User: What is the target?

Advisor: It is an Ig-like domain-containing protein from an arachnid, possibly just one domain of it. The site combines strand and loop residues, with both charged and hydrophobic side chains.

User: The binder is a nanobody, and both chains are numbered sequentially.

Target: MRMHALLVPALRLAKLDVSSAVIRGEPAWLNCSYTLEGDELYSVKWYKNNVEFYRFLPTDRPPGQKYDLQGVYVDLDQSVEGYVYLKRTDLNTEGVYRCEVSAEAPSFQTVREEKEVRVYGKSL

Starting nanobody: DVQLVESGGGLVQPGGSLRLSCAASGRTFSTYTMGWFRQAPGKEREFVVAINRKGGTGDAVSLEGRFTISRDNAKNTVYLQINSLRPEDTAVYYCASANLSAGTYRIPEKFADYWGQGTLVTVSS

Here is the predicted structure of the unmutated complex.
Amino acid sequence: MRMHALLVPALRLAKLDVSSAVIRGEPAWLNCSYTLEGDELYSVKWYKNNVEFYRFLPTDRPPGQKYDLQGVYVDLDQSVEGYVYLKRTDLNTEGVYRCEVSAEAPSFQTVREEKEVRVYGKSL
Amino acid sequence: DVQLVESGGGLVQPGGSLRLSCAASGRTFSTYTMGWFRQAPGKEREFVVAINRKGGTGDAVSLEGRFTISRDNAKNTVYLQINSLRPEDTAVYYCASANLSAGTYRIPEKFADYWGQGTLVTVSS
């Protein structure tokens, strides 16, 4: 079937951001911005080097959960949806960070972006 | 932009009840998660309760269900019903809003986009 069906607004990922500088021992943040365009949010997940460390599922109670991962120290009280606050950082914080946003009805689409994060201020 | 105005505060006896209102003006009230915060004298402002766009609610665990939030989208108004009032509930109560998903029913303070000026509730005999 050709793609001449009506174009329907759907979930899109707008931006993946991180603290301007991730300084060893300092806190940092990650932000995954998205626009639902009429979709309902199913989940937002964050991965470091393909290991999930945070998810936000609106239907869960509480909706935010974290999973232990060395170098990634999530403060759930300061995190919501695609925004994640890391209460501290260390050498193990370096890596490739990926956010993954999934909608339920009507589109059921999943979008993702990733970015390399480096940690500064290491001692030699 | 959104403007929020709280009302309904006042002096009340312990064990009493009080209903606060938050009137919103602006173009997108129905798309906001709405919530109440409070600040007791000498303390940090703290989250009380929130209601999302679909009417789902979440409150601070320490409040033991004494605080009930509701919204009337036709009137652009959010209500806070406070029951079994205690002296420790004495505070300035603030209405706040954030543009969060329909599944979010807690507002971290830094994500509140708009704040009212507050209404004082005093609980004393």

How do they meet?

Advisor: The nanobody's CDR3 lies against target R61, Q78, V80, E81 and Y83, while CDR2 reaches target E40 and R61. All structures and outcomes here are computed, not measured. Each step mutates the parent sequence, meaning the best nanobody so far.

User: In CDR3, R106 grazes target D77 and P108 rests on target V80. Is R106Y+P108D an improvement or a regression?

Advisor: A predicted regression, with no reliable placement. Removing a positive charge and adding a negative one near D77 may be unfavorable, as may losing proline's rigidity.

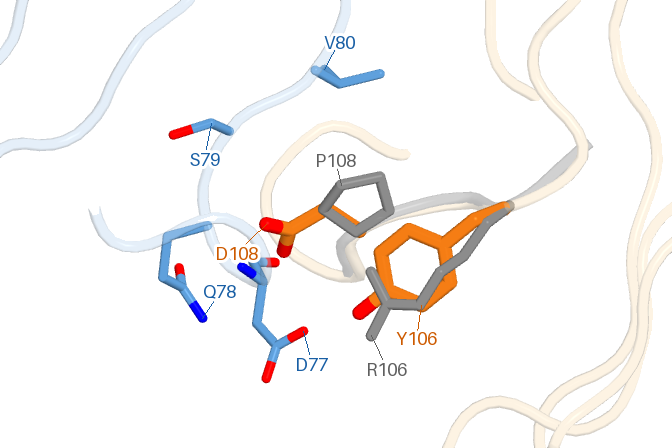
R106Y+P108D overlaid on the parent pose near target D77 and V80, with old side chains gray, new ones orange and target residues blue. The close-ups each come from a single predicted structure, whose polar contacts are dashed; some don't hold up in repeat predictions, and the text doesn't count them.

User: T104 hydrogen-bonds to target E81, and F111 contacts target V80 and Y83. How would T104N+F111I change the interaction?

Advisor: It likely wouldn't change its strength, so the parent stays. The pose shifts: N104 lies against V80 and E81, and I111 keeps Y83. Binder P108 gains Y83 while Y105 leaves target R61, so gains and losses may cancel.

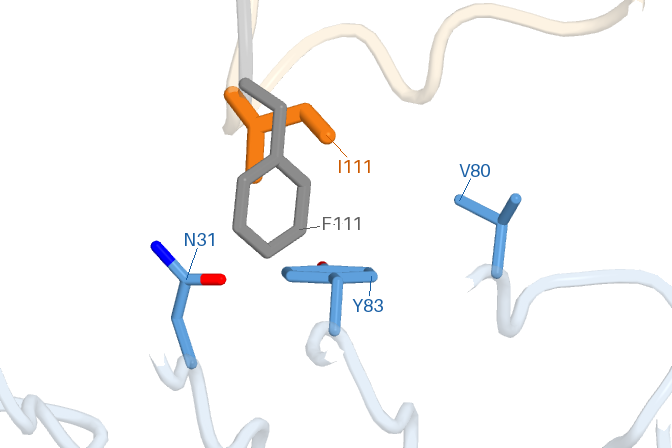
F111I near target V80 and Y83, with the old binder overlaid on the new pose.

User: K54, in CDR2, forms a salt bridge with target E40, and T104 bonds to target E81. Does K54R+T104Y reduce binding?

Advisor: Yes, it is predicted to, and the pose becomes uncertain. Arginine preserves the charge, so tyrosine's bulk is a plausible but unproven cause.

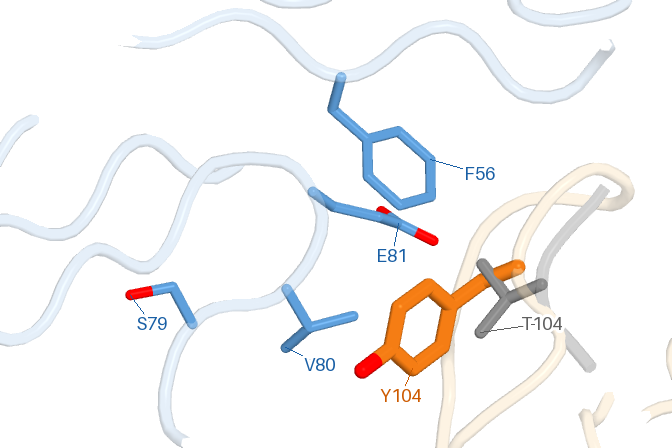
T104Y beside target F56, V80 and E81.

User: K110 hydrogen-bonds to target Q78 and lies against Y83, which F111 also touches. Is K110N+F111I better or worse?

Advisor: Worse in the prediction, with no dependable pose. F111I is tolerated alongside T104N, which suggests that shortening the lysine costs useful contact.

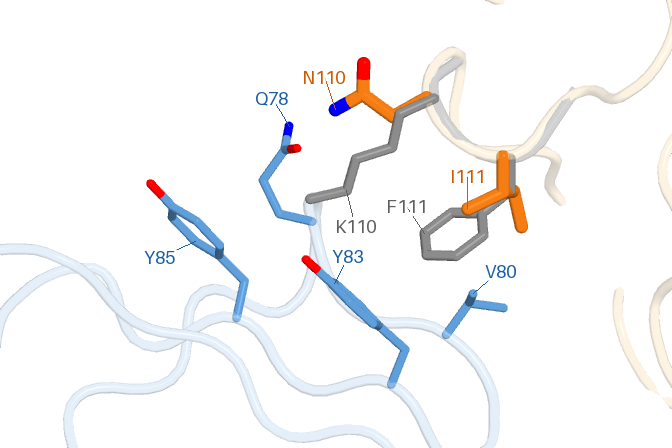
K110N+F111I overlaid on the parent pose near target Q78, V80 and Y83.

User: S101 hydrogen-bonds to target E81 through both backbone and side chain. What would S101G do?

Advisor: It would weaken predicted binding, leaving the placement unclear. Glycine has no hydroxyl to offer E81, which may matter in this parent.

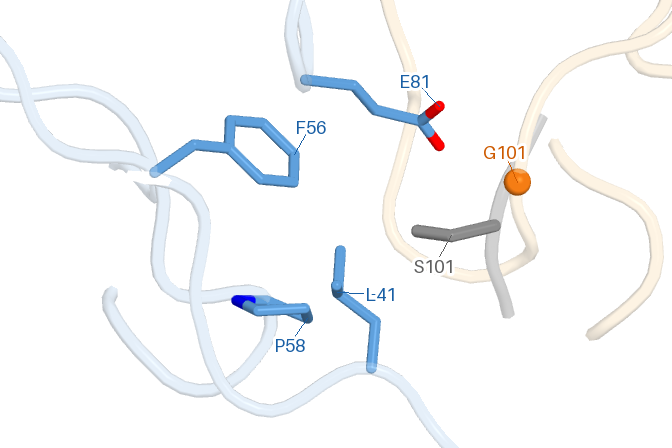
S101G among target L41, F56 and E81.

User: Does S101N, at that same contact with E81, reduce binding?

Advisor: Yes, computed binding falls and no clear pose emerges. Asparagine can donate hydrogen bonds but may be too large here.

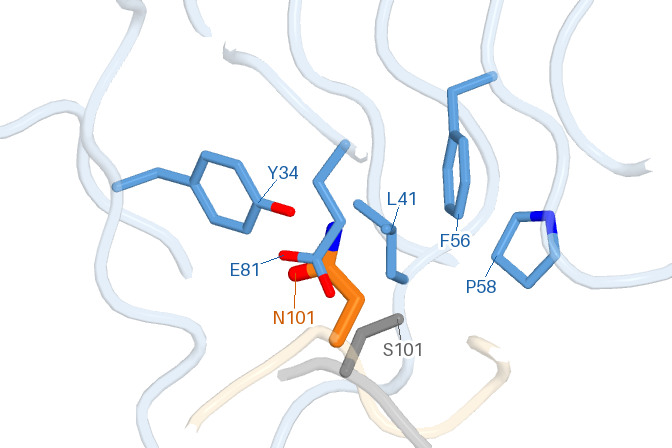
S101N overlaid on the parent pose near target L41, F56 and E81.

User: S101P+K110Y changes the residues bonded to target E81 and Q78. Improvement or regression?

Advisor: A predicted regression, without a trustworthy pose. Proline lacks both a hydroxyl and a backbone NH to offer E81, though the tyrosine could also contribute.

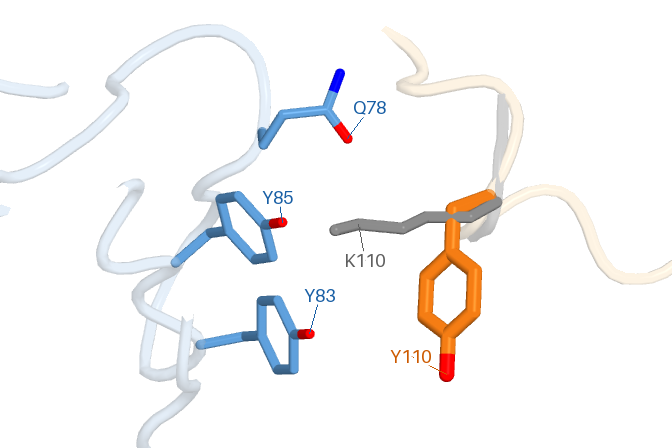
K110Y overlaid on the parent pose near target Q78 and Y83.

User: How would T104H+R106D, replacing the bond to target E81 and the light touch on target D77, affect the interaction?

Advisor: It is expected to weaken it, and the arrangement is unresolved. Histidine may crowd the site, and aspartate may repel D77.

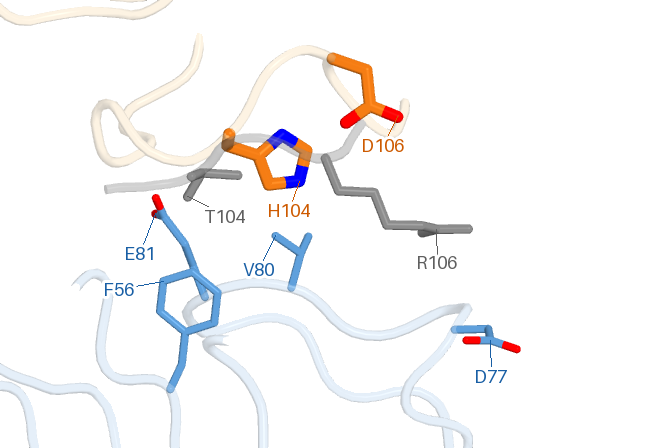
T104H+R106D near target F56, D77 and E81.

User: Y105 rests on target R61, while E109, also in CDR3, has no lasting contact. Does Y105D+E109V reduce binding?

Advisor: No, predicted binding increases, and this becomes the parent sequence. D105 forms a salt bridge with R61, binder L100 gains target V80, and P108 gains target Q78. V109 makes no stable contact. Charge pairing is a likely reason, but removing E109 could also help.

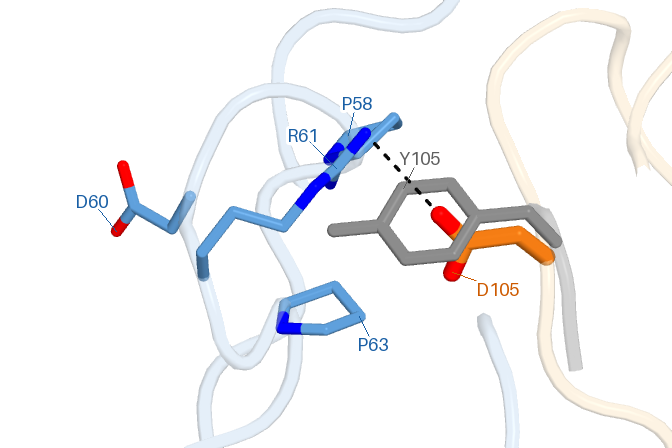
Y105D beside target P58, R61 and P63.

User: S101 now touches target L41 as well as E81, and D105 pairs with target R61. Is S101T+D105R a gain or a loss?

Advisor: A large predicted loss, with no convincing pose. Arginine would face another positive charge, and threonine's extra methyl may crowd position 101.

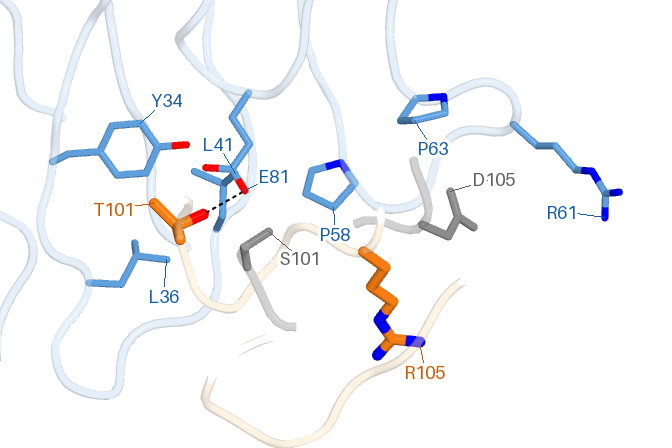
S101T+D105R near target L41, R61 and E81.

User: What would S101L+D105Y do at those same contacts?

Advisor: It would greatly weaken modelled binding, and the placement is unreliable. Tyrosine gives up the salt bridge, while leucine probably adds too much bulk beside E81.

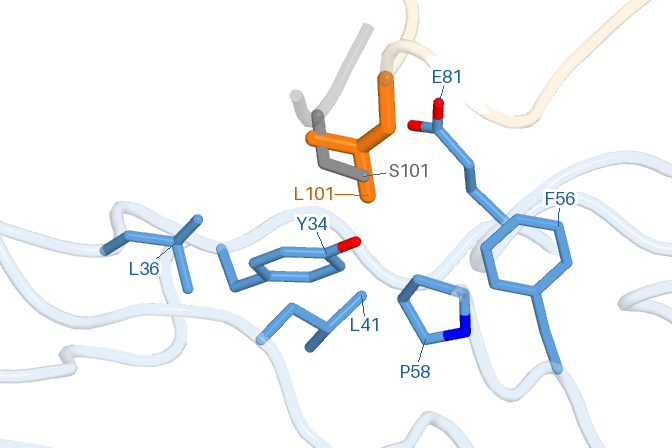
S101L among target L41, F56 and E81.

User: In CDR3, G103 brushes target P58, and P108 sits on target Q78 and V80. Does G103Y+P108L reduce binding?

Advisor: Yes, sharply in the prediction, with no settled pose. Glycine permits unusual backbone angles and proline restricts them, so either mutation could distort the loop.

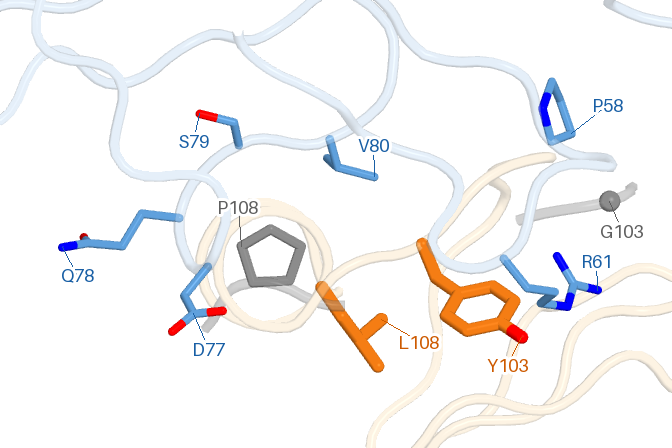
G103Y+P108L overlaid on the parent pose near target P58, Q78 and V80.

User: A102, in CDR3, only skims target E40, while D105 pairs with target R61. Is A102I+D105V an improvement or a regression?

Advisor: A large predicted regression, leaving the pose in doubt. Both mutations put hydrophobic groups beside charges, and valine cannot keep the salt bridge.

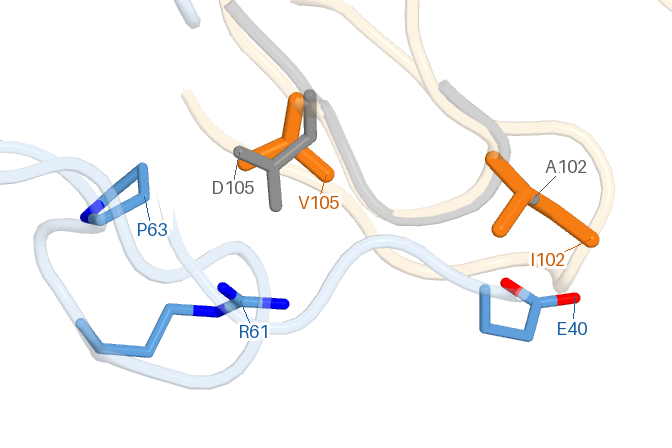
A102I+D105V overlaid on the parent pose near target E40 and R61.

User: S101 and T104 both hydrogen-bond to target E81, and touch target L41 and F56 respectively. How would S101G+T104A change things?

Advisor: It would greatly strengthen predicted binding, giving a new parent. The pose shifts. G101 keeps the backbone bond to E81, and A104 lightly touches target F56, V80 and E81. Binder D105, R106 and P108 gain target P63, V80 and Y83 respectively, while K54 loses target E40 and F111 loses V80.

Smaller side chains may let the loop settle differently. Since S101G alone does worse in the starting nanobody, its effect probably depends on T104A, on Y105D+E109V or on both.

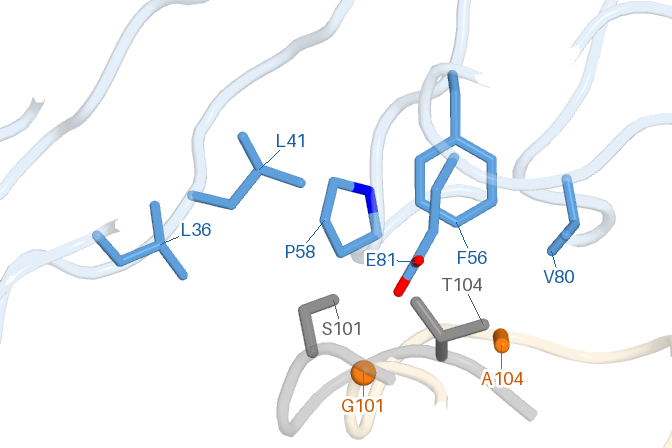
S101G+T104A near target L41, F56, V80 and E81.

User: G103 now skirts target F56, P58 and P63, and P108 contacts target Q78, V80 and Y83. Does G103S+P108G reduce binding?

Advisor: Yes, the predicted drop is large and the pose is indeterminate. Glycine removes the ring that covers that patch, and even serine may be too much at 103.

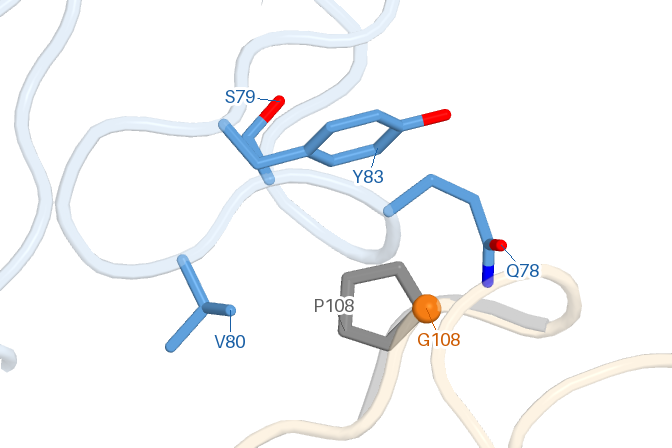
P108G overlaid on the parent pose near target Q78, V80 and Y83.

User: Neither G56 in CDR2 nor A102 has a persistent target contact. Is G56E+A102K better or worse?

Advisor: Better in the prediction, and it becomes the parent. E56 forms a salt bridge with target R61, K102 pairs with target E40 and E104, and the binder's G103 backbone bonds to R61. Both new charges meet opposite ones, so either could explain the gain.

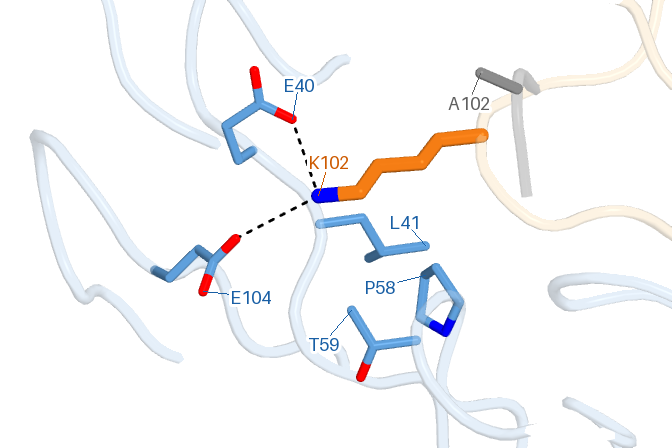
A102K beside target E40, P58 and E104.

User: F111 lies against target Y83. How would F111I alone change the interaction?

Advisor: It would strengthen predicted binding, so it is kept. I111 still contacts Y83, and binder P108 gains target S79. The smaller side chain may suit the shifted pose, though the contacts explain little.

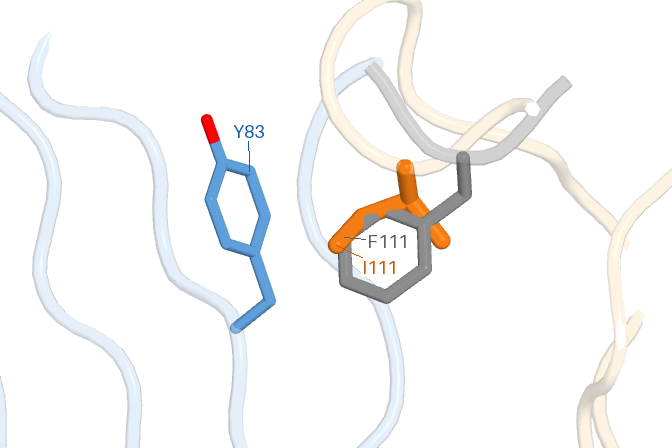
F111I against target Y83.

User: Which design is best overall?

Advisor: The one carrying G56E+S101G+A102K+T104A+Y105D+E109V+F111I. Its predicted binding is far better than the start's, and its interface is modelled with confidence.

Final nanobody: DVQLVESGGGLVQPGGSLRLSCAASGRTFSTYTMGWFRQAPGKEREFVVAINRKGETGDAVSLEGRFTISRDNAKNTVYLQINSLRPEDTAVYYCASANLGKGADRIPVKIADYWGQGTLVTVSS

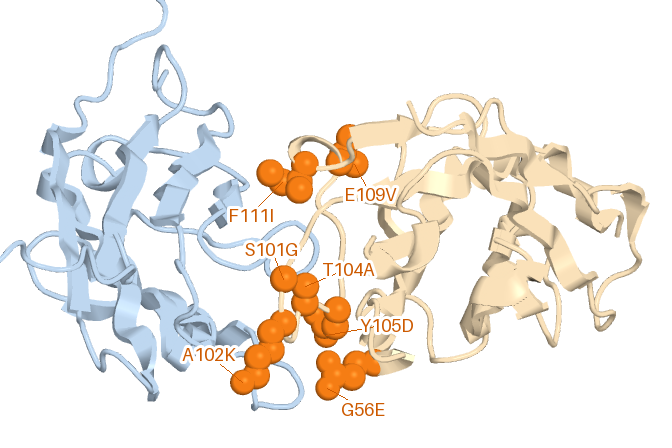
The final complex, with the target pale blue, the binder pale orange and the mutated side chains as orange spheres.

User: What does this target want from a binder?

Advisor: The predictions favor complementary charges: binder E56 against target R61, K102 against target E40 and E104, and R106 against target D77. They also favor aspartate at 105, although in the final model it rests on target P63 and its salt bridge to R61 is no longer evident.

Packing centers on target V80 and Y83. Binder L100 and P108 cover V80, while P108, the long K110 and the branched I111 meet Y83, with K110 also reaching target W29. The backbones of binder G101, G103 and V109 hydrogen-bond to target E81, R61 and Q78 respectively.

The predictions favor small residues at 101 and 104, with glycine at 101 helping only in combination, and keeping G103 and P108. They disfavor bulk at 101, 103 or 104, a positive or hydrophobic residue at 105, and acids at 106 or 108. Most of these warnings come from paired mutations, so the individual causes remain uncertain.